Scientist: The binder covers a patch of helix and loop on an NADPH-dependent FMN reductase-like domain-containing protein from Campylobacterales.

The target sequence is: MKNIAIITASVKKNMQLAHNIQEVVAELEQQSEIIDLVALDLPMYTSIIEDEKGIPQDVKDLAKHLQTFDALIVVSPEYNGSMPPVLNNAIAWVSRVGDDFRAIFNQKFIALASHSGGGGLRGNDAVRAMFSYIGANVLSREIINNYSKEYKKETVVSIVKELVDYSG

The starting minibinder is: GDDDEDDAYDAAYYRYYLKYYAHRYKKAKKKGDKKAARFYKNQTKYFYNQYYALVNGINADDYEIDDKDFDYLISILDV

Predicted starting complex, target first:
Amino acid sequence: MKNIAIITASVKKNMQLAHNIQEVVAELEQQSEIIDLVALDLPMYTSIIEDEKGIPQDVKDLAKHLQTFDALIVVSPEYNGSMPPVLNNAIAWVSRVGDDFRAIFNQKFIALASHSGGGGLRGNDAVRAMFSYIGANVLSREIINNYSKEYKKETVVSIVKELVDYSG
Amino acid sequence: GDDDEDDAYDAAYYRYYLKYYAHRYKKAKKKGDKKAARFYKNQTKYFYNQYYALVNGINADDYEIDDKDFDYLISILDV
């Protein structure tokens, strides 16, 4: 039995997609937890804030918590052809915990999902580049919901099965 | 609008990740890491299938590289 973090970086349709994915994870007899980065409300990362106030406890707790999961599913919209600021900010913060910016995500299996009014592909491209750089094993197949691609449960089941298999 | 309509990733995107995962596959094979090699092989195949389909104007769902052609691909890639 694997424990999967479903990371959300926005509300409404992407949160609904996250819940749909969580339902699939449960049907596959795996555990999951939704980690809502919007609700976490981390401060904006700057080196000035880190120098003056240190690393927030919420960031340290998130970093420890993320390391306990066998795999991640990152559910984010596409903002201006890129990732939402809240996702970028959260990863910037957790990478400051400890001595190795890759420690949390190195070799971690990650699947990408997006609900977007546009295509969603460019947002996922940016997210893939970020996680690949910090050492994650990002699955090539993506869960894309957009104006022309409705939610397809069988595709999500297939991708989650792959993620579970690789993380084992 | 329609200019924001995402049709697909382009050939350069698929070629980049094809080479990225092929490189990792070669390294995993050399180390004898069978689990990593299996993962990287499958990712390499996916990106190649997408690249091949795009370049040849066919549906990616209608193409799957076989093991013989995969081995050849790996042998000729400089990664």

How do they meet?

Colleague: Binder helix 1 lies along target L121, D125 and R128, while helix 2 covers the target's N137 to R141 loop, F109 and Y166. Mutations are always in the binder, and residues numbered above 100 are always the target's. The structures and outcomes are all predictions, with no measurements behind them.

Scientist: What does Y9D do in helix 1?

Colleague: Predicted binding is reduced, with no reliable pose. Y9 rests against L121 and hydrogen bonds to its backbone and to E142. Aspartate probably offers too little surface and brings negative charge near that glutamate.

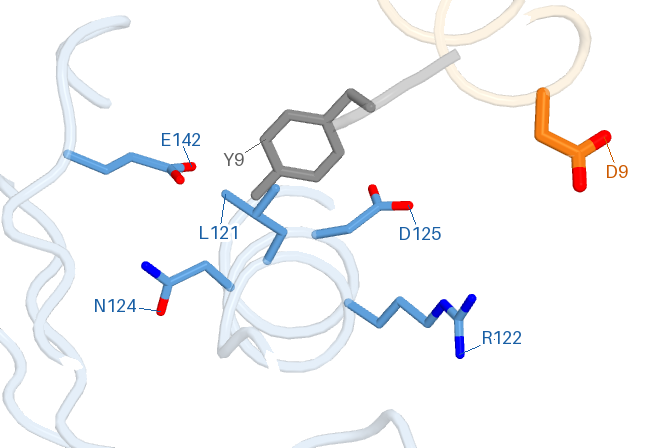
Y9D overlaid on the parent's pose near target L121 and E142, with the old side chain gray, the new one orange and target residues blue. In every panel, a dashed line is a polar contact in that particular model; the text counts only contacts that most of the models share.

Scientist: And Y13A, one turn along?

Colleague: It scores below the parent, and its placement is uncertain. Alanine gives up the ring against D125 and the hydrogen bond to R128, which this parent seems to rely on.

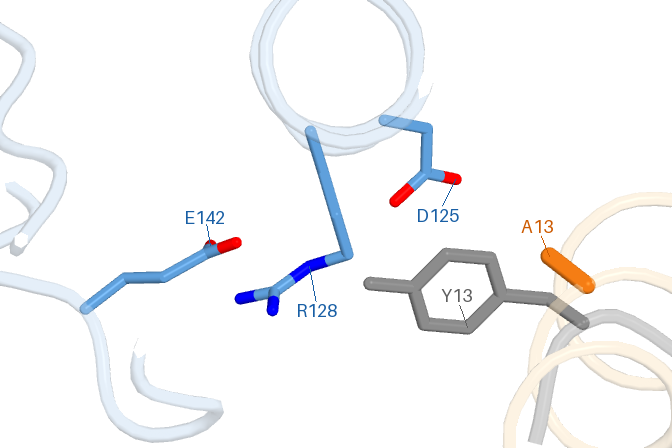
Y13A beside target D125, R128 and E142.

Scientist: What about D6E/Y40F?

Colleague: Predicted binding is essentially unchanged, so the parent stays. Binder D6 sits near a like charge, target E78, whereas the longer E6 forms a salt bridge with R122. In helix 2, F40 lacks the hydroxyl that bonds to N137. The gain and loss may cancel.

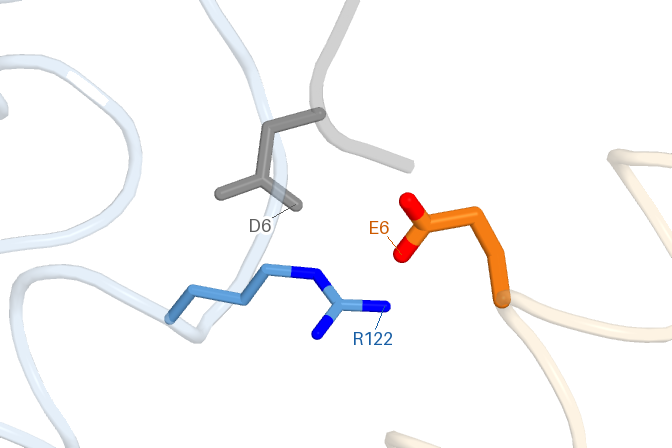
D6E near target R122, with the old binder overlaid on the new pose.

Scientist: How does N42R fare in helix 2?

Colleague: It is predicted to destabilize the complex. N42 hydrogen bonds to Y166, and the variant has no dependable pose. Perhaps the long arginine is hard to accommodate among its present neighbours.

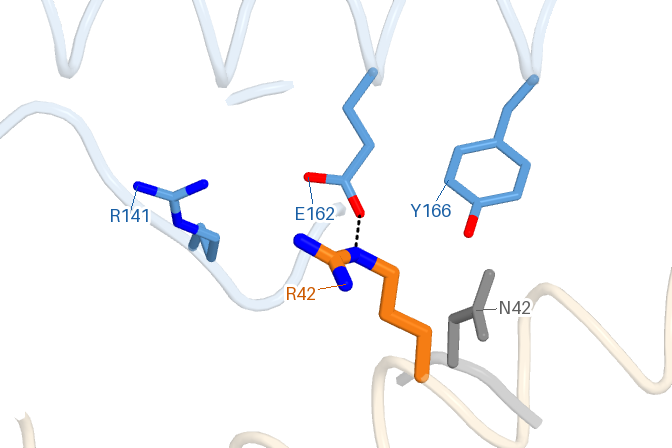
N42R near target R141, E162 and Y166.

Scientist: Y17F removes just a hydroxyl from helix 1. What happens?

Colleague: The variant scores far below the parent and cannot be placed reliably. Y17 lies against R128, as phenylalanine also could, so the parent's contacts don't explain the drop.

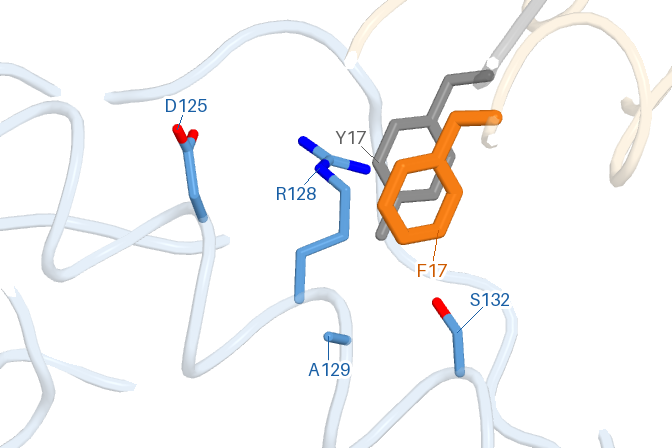
Y17F among target D125, R128, A129 and S132.

Scientist: What of E5L/Y9M/R38V/Q43I?

Colleague: Predicted binding is sharply reduced, and the pose is unresolved. Binder E5 has no lasting contact, but the other mutations remove the Y9 hydrogen bonds, the R38 salt bridge to D165 and the Q43 hydrogen bonds to S140. Hydrophobic side chains cannot replace these, though no single mutation can be blamed.

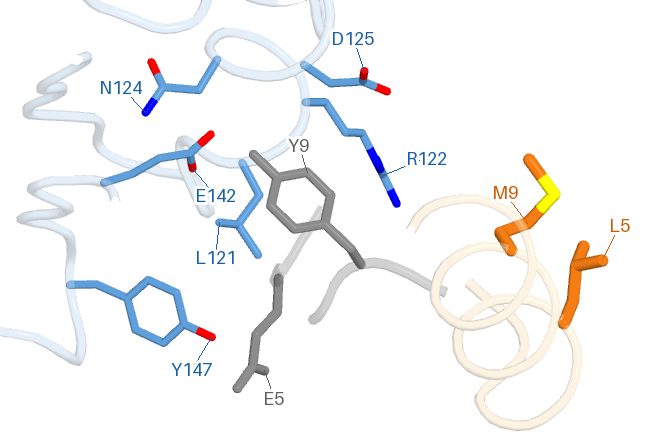
Y9M/E5L overlaid on the parent's pose near target L121, R122 and E142.

Scientist: And N42R/Q43G together?

Colleague: The pair scores above the parent and replaces it. R42 keeps a hydrogen bond to Y166, lies against its ring and forms a salt bridge with E162. G43 gives up glutamine's bonds and only grazes S140. The binder shifts, moving Y9 from L121 and E142 to R122 and D125. Since N42R alone scores lower, glycine plausibly makes room for a seating that suits arginine.

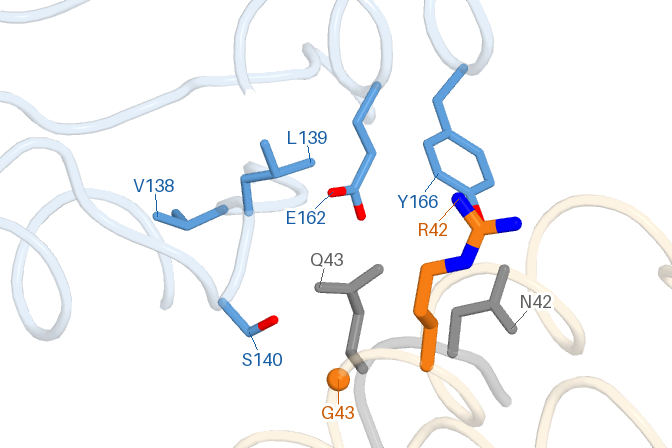
Q43G/N42R beside target S140, E162 and Y166.

Scientist: On that parent, what does Y17E do?

Colleague: It is predicted to destabilize the complex strongly. Y17 now hydrogen bonds to D125 and the A129 backbone while resting on R128. Glutamate instead puts negative charge beside D125, and the likely repulsion fits a shift in pose that costs binder D6 its salt bridge to R122.

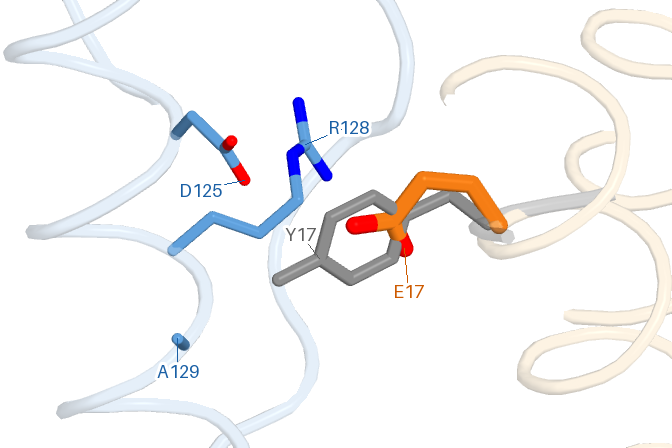
Y17E facing target D125, R128 and A129.

Scientist: How about Y9W/Y21R/R42L/G43E?

Colleague: That scores far below the parent, with no trustworthy pose. It removes the hydroxyl linking Y9 to D125, the Y21 bonds to R128 and the V138 backbone, and the R42 salt bridge. It also adds bulk at binder position 43. Any of these could contribute.

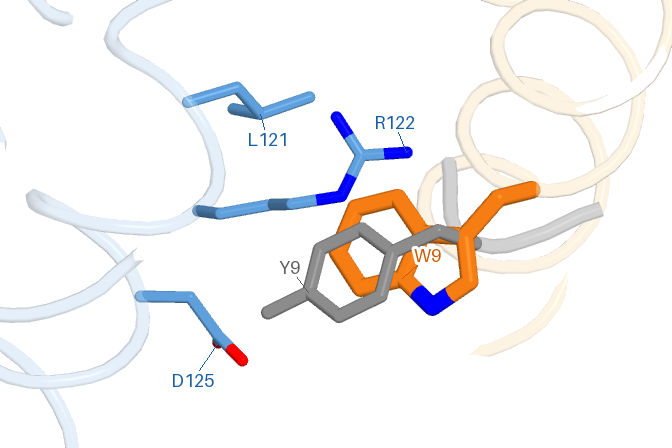
Y9W near target L121, R122 and D125.

Scientist: And E5D/Y21F/F39L/G43N?

Colleague: Predicted binding is greatly reduced, and the placement is unclear. Binder E5 only brushes R122, and G43 only brushes S140. F21 cannot make tyrosine's hydrogen bonds, and leucine may underfill the site F39 occupies among F109, N137, V138, L139 and Y166. Their effects can't be separated.

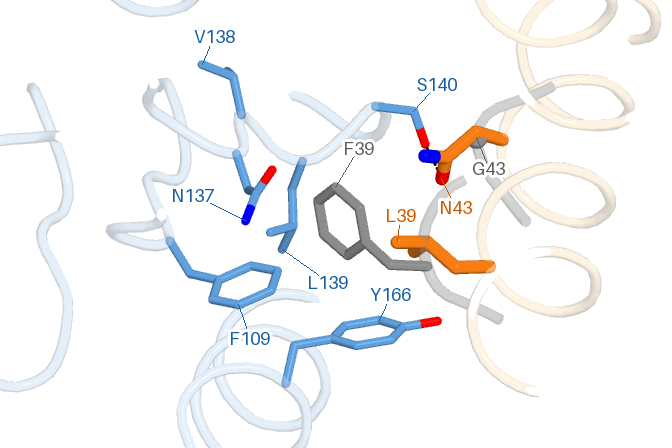
F39L/G43N near target F109, the N137 to S140 loop and Y166.

Scientist: What does K31A/R42N/G43Q/D66S give?

Colleague: It scores well below the parent. Binder positions 31 and 66 make no steady contact before or after. N42 and Q43 recover their original bonds to Y166 and S140, but the E162 salt bridge goes. Y17 also loses its hydrogen bonds and Y20 leaves S132, suggesting that this pair in helix 2 influences how helix 1 sits.

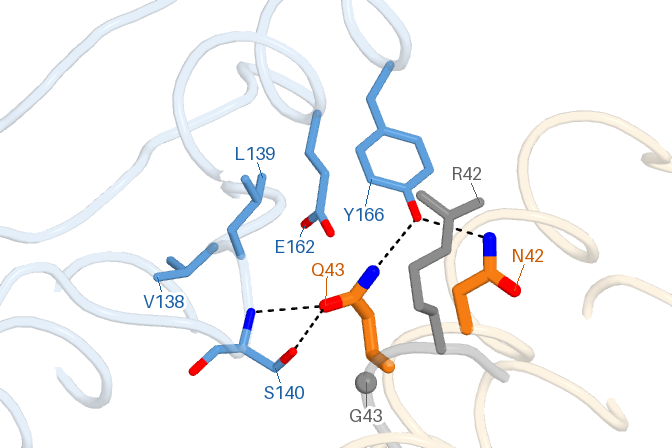
G43Q/R42N beside target S140, E162 and Y166.

Scientist: What happens with R24L/K35E?

Colleague: The pair is predicted to destabilize the complex substantially. Binder R24 hardly reaches N137, but K35 in helix 2 lies against F109 and Y166 and bonds to the Y166 backbone. Neither replacement holds a contact, and Y17, Y20 and F39 each lose some of theirs. Glutamate lacks lysine's reach and donor group, a plausible but unisolated cause.

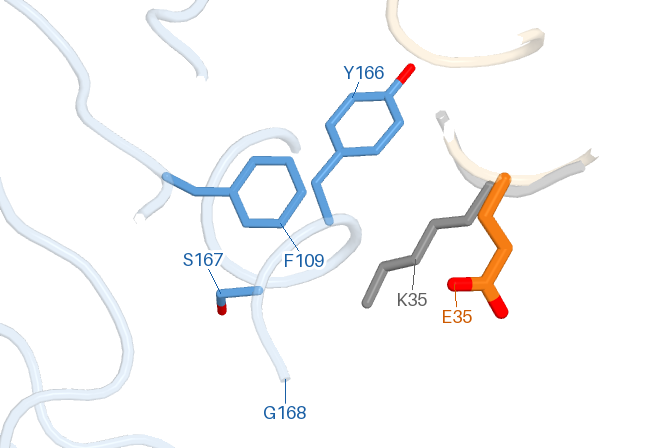
K35E near target F109, Y166 and G168.

Scientist: And K35R/G43L?

Colleague: Predicted binding is much reduced, with no settled pose. Arginine keeps the charge but may fit differently against F109 and Y166, while leucine may crowd S140. Either could be responsible.

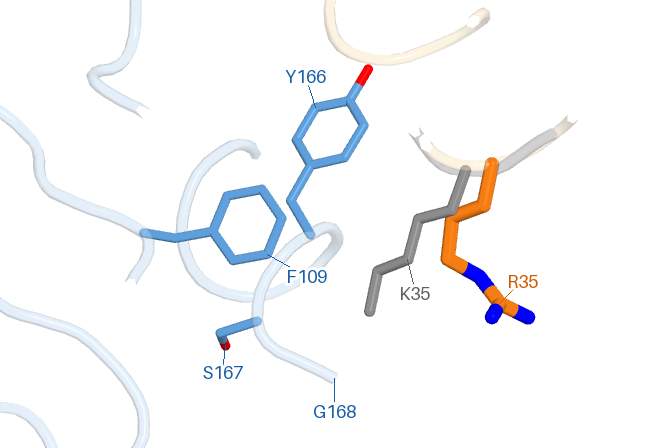
K35R overlaid on the parent's pose near target F109 and Y166.

Scientist: What does Y17W do?

Colleague: Predicted binding is improved, and it becomes the parent. Tryptophan gives up the A129 backbone bond but still hydrogen bonds to D125, and its larger ring spreads over R128, A129 and S132. Given the phenylalanine and glutamate results, this site appears to favor an aromatic ring that can donate a hydrogen bond. Elsewhere, binder R42 comes near the like charge of R141.

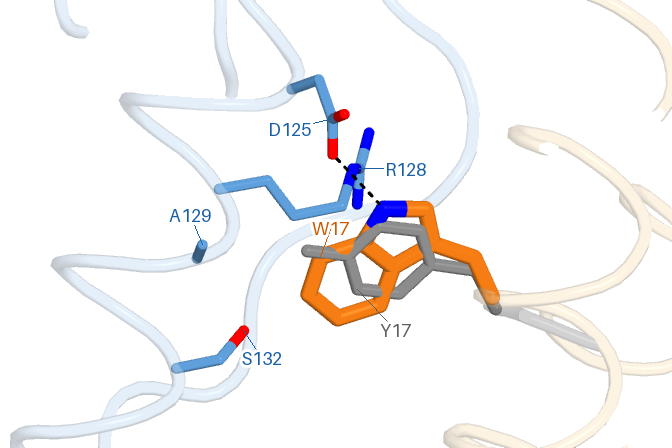
Y17W against target D125, R128, A129 and S132.

Scientist: How does R24Y/R42E/Y46L/F47D compare?

Colleague: It scores below the parent. Binder Y24 makes no stable contact, and E42 loses the E162 salt bridge. In helix 2, L46 still covers S140 and R141, while D47 trades phenylalanine's packing against R128 and S140 for a hydrogen bond to S140. Gains elsewhere, including an R38 salt bridge to D165, apparently don't compensate.

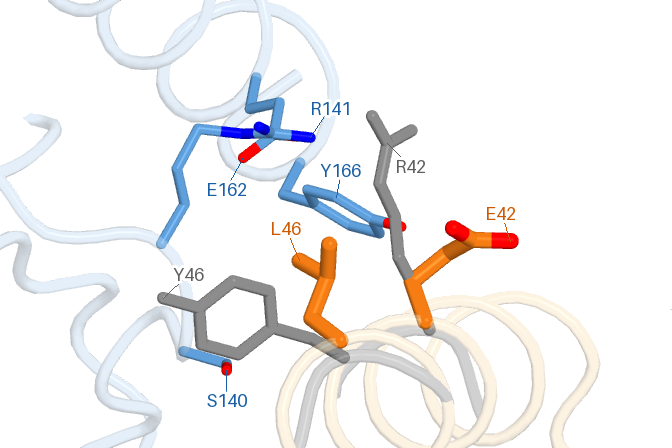
R42E/Y46L near target S140, R141, E162 and Y166.

Scientist: And Y13F/W17F/Y20W/G43L?

Colleague: The set is predicted to destabilize the complex severely, and no pose is convincing. The phenylalanines cannot make the Y13 bonds to R128 and E142 or the W17 bond to D125. Larger side chains at binder positions 20 and 43 may also crowd S132 and S140.

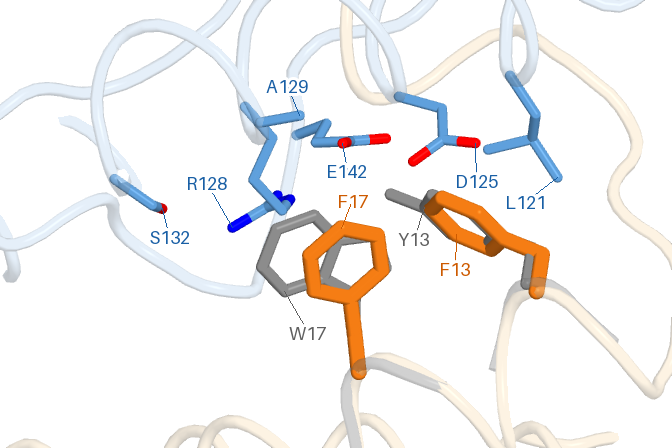
W17F/Y13F overlaid on the parent's pose near target D125, R128 and E142.

Scientist: What about D6E/D10A/Y13A/Y46D?

Colleague: It scores above the parent and is carried forward. E6 keeps the R122 salt bridge, while A10 and A13 largely withdraw from L121 and D125. D46 gives up tyrosine's contact with R141 but hydrogen bonds to S140. Y9 regains L121 and R38 pairs with D165, although R42 loses E162 and its closeness to R141. No mutation can take sole credit, but Y13A, unfavorable alone in the starting design, is tolerated in this setting.

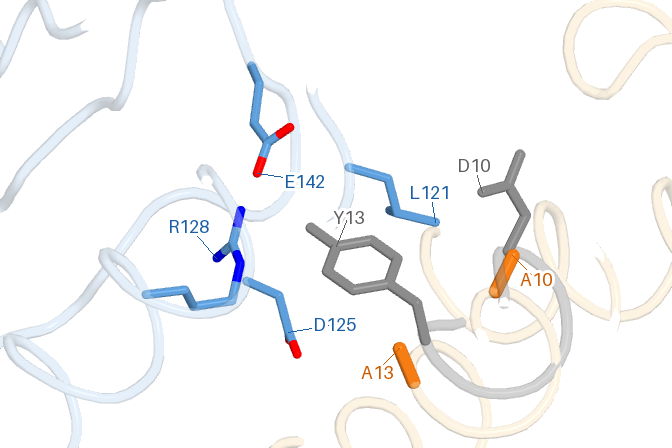
Y13A/D10A near target L121, D125 and R128.

Scientist: And F39I/F47Y?

Colleague: Predicted binding is markedly reduced. I39 still reaches F109 and Y166 but loses N137, V138 and L139, and binder Y40 stops resting against N137. Y47 stays on S140 and swaps packing against R128 for a hydrogen bond. The poorer loop coverage is a likely cause, though neither mutation appears alone.

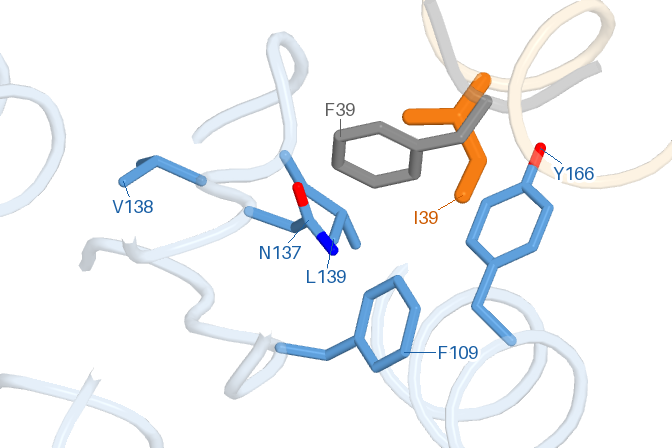
F39I among target F109, N137, V138, L139 and Y166.

Scientist: Which design is best overall?

Colleague: The one carrying D6E/D10A/Y13A/Y17W/N42R/Q43G/Y46D. It scores far above the start, with a confidently predicted interface.

Its sequence is: GDDDEEDAYAAAAYRYWLKYYAHRYKKAKKKGDKKAARFYKRGTKDFYNQYYALVNGINADDYEIDDKDFDYLISILDV

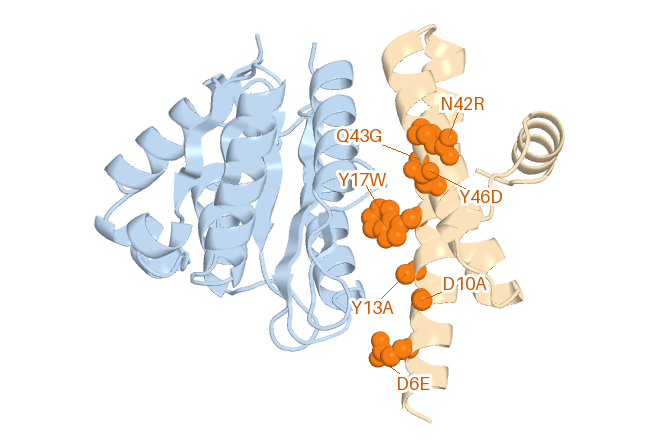
The final complex, with the target pale blue, the binder pale orange and side chains that differ from the start as orange spheres.

Scientist: So what does this target want from a binder?

Colleague: On helix 1, the predictions favor aromatic side chains that also hydrogen bond: W17 at D125 and R128, Y9 at L121, R122 and D125, and Y21 at R128 and the V138 backbone. Y20 covers S132, and an acid at binder position 6 pairs with R122.

On helix 2, they favor F39 filling the space between F109, Y166 and the loop, with K35 at F109 and Y166, R38 at D165 and Y40 at N137. D46 and F47 meet S140. Glycine at binder position 43 is favored alongside R42, although that arginine's salt bridge does not persist.

They argue against aspartate at binder position 9 and glutamate or phenylalanine at 17. Less firmly, because these come only in combinations, they disfavor shrinking F39, replacing K35 or adding bulk at 43. Context matters too, since N42R and Y13A each score lower alone yet belong to the best predicted design.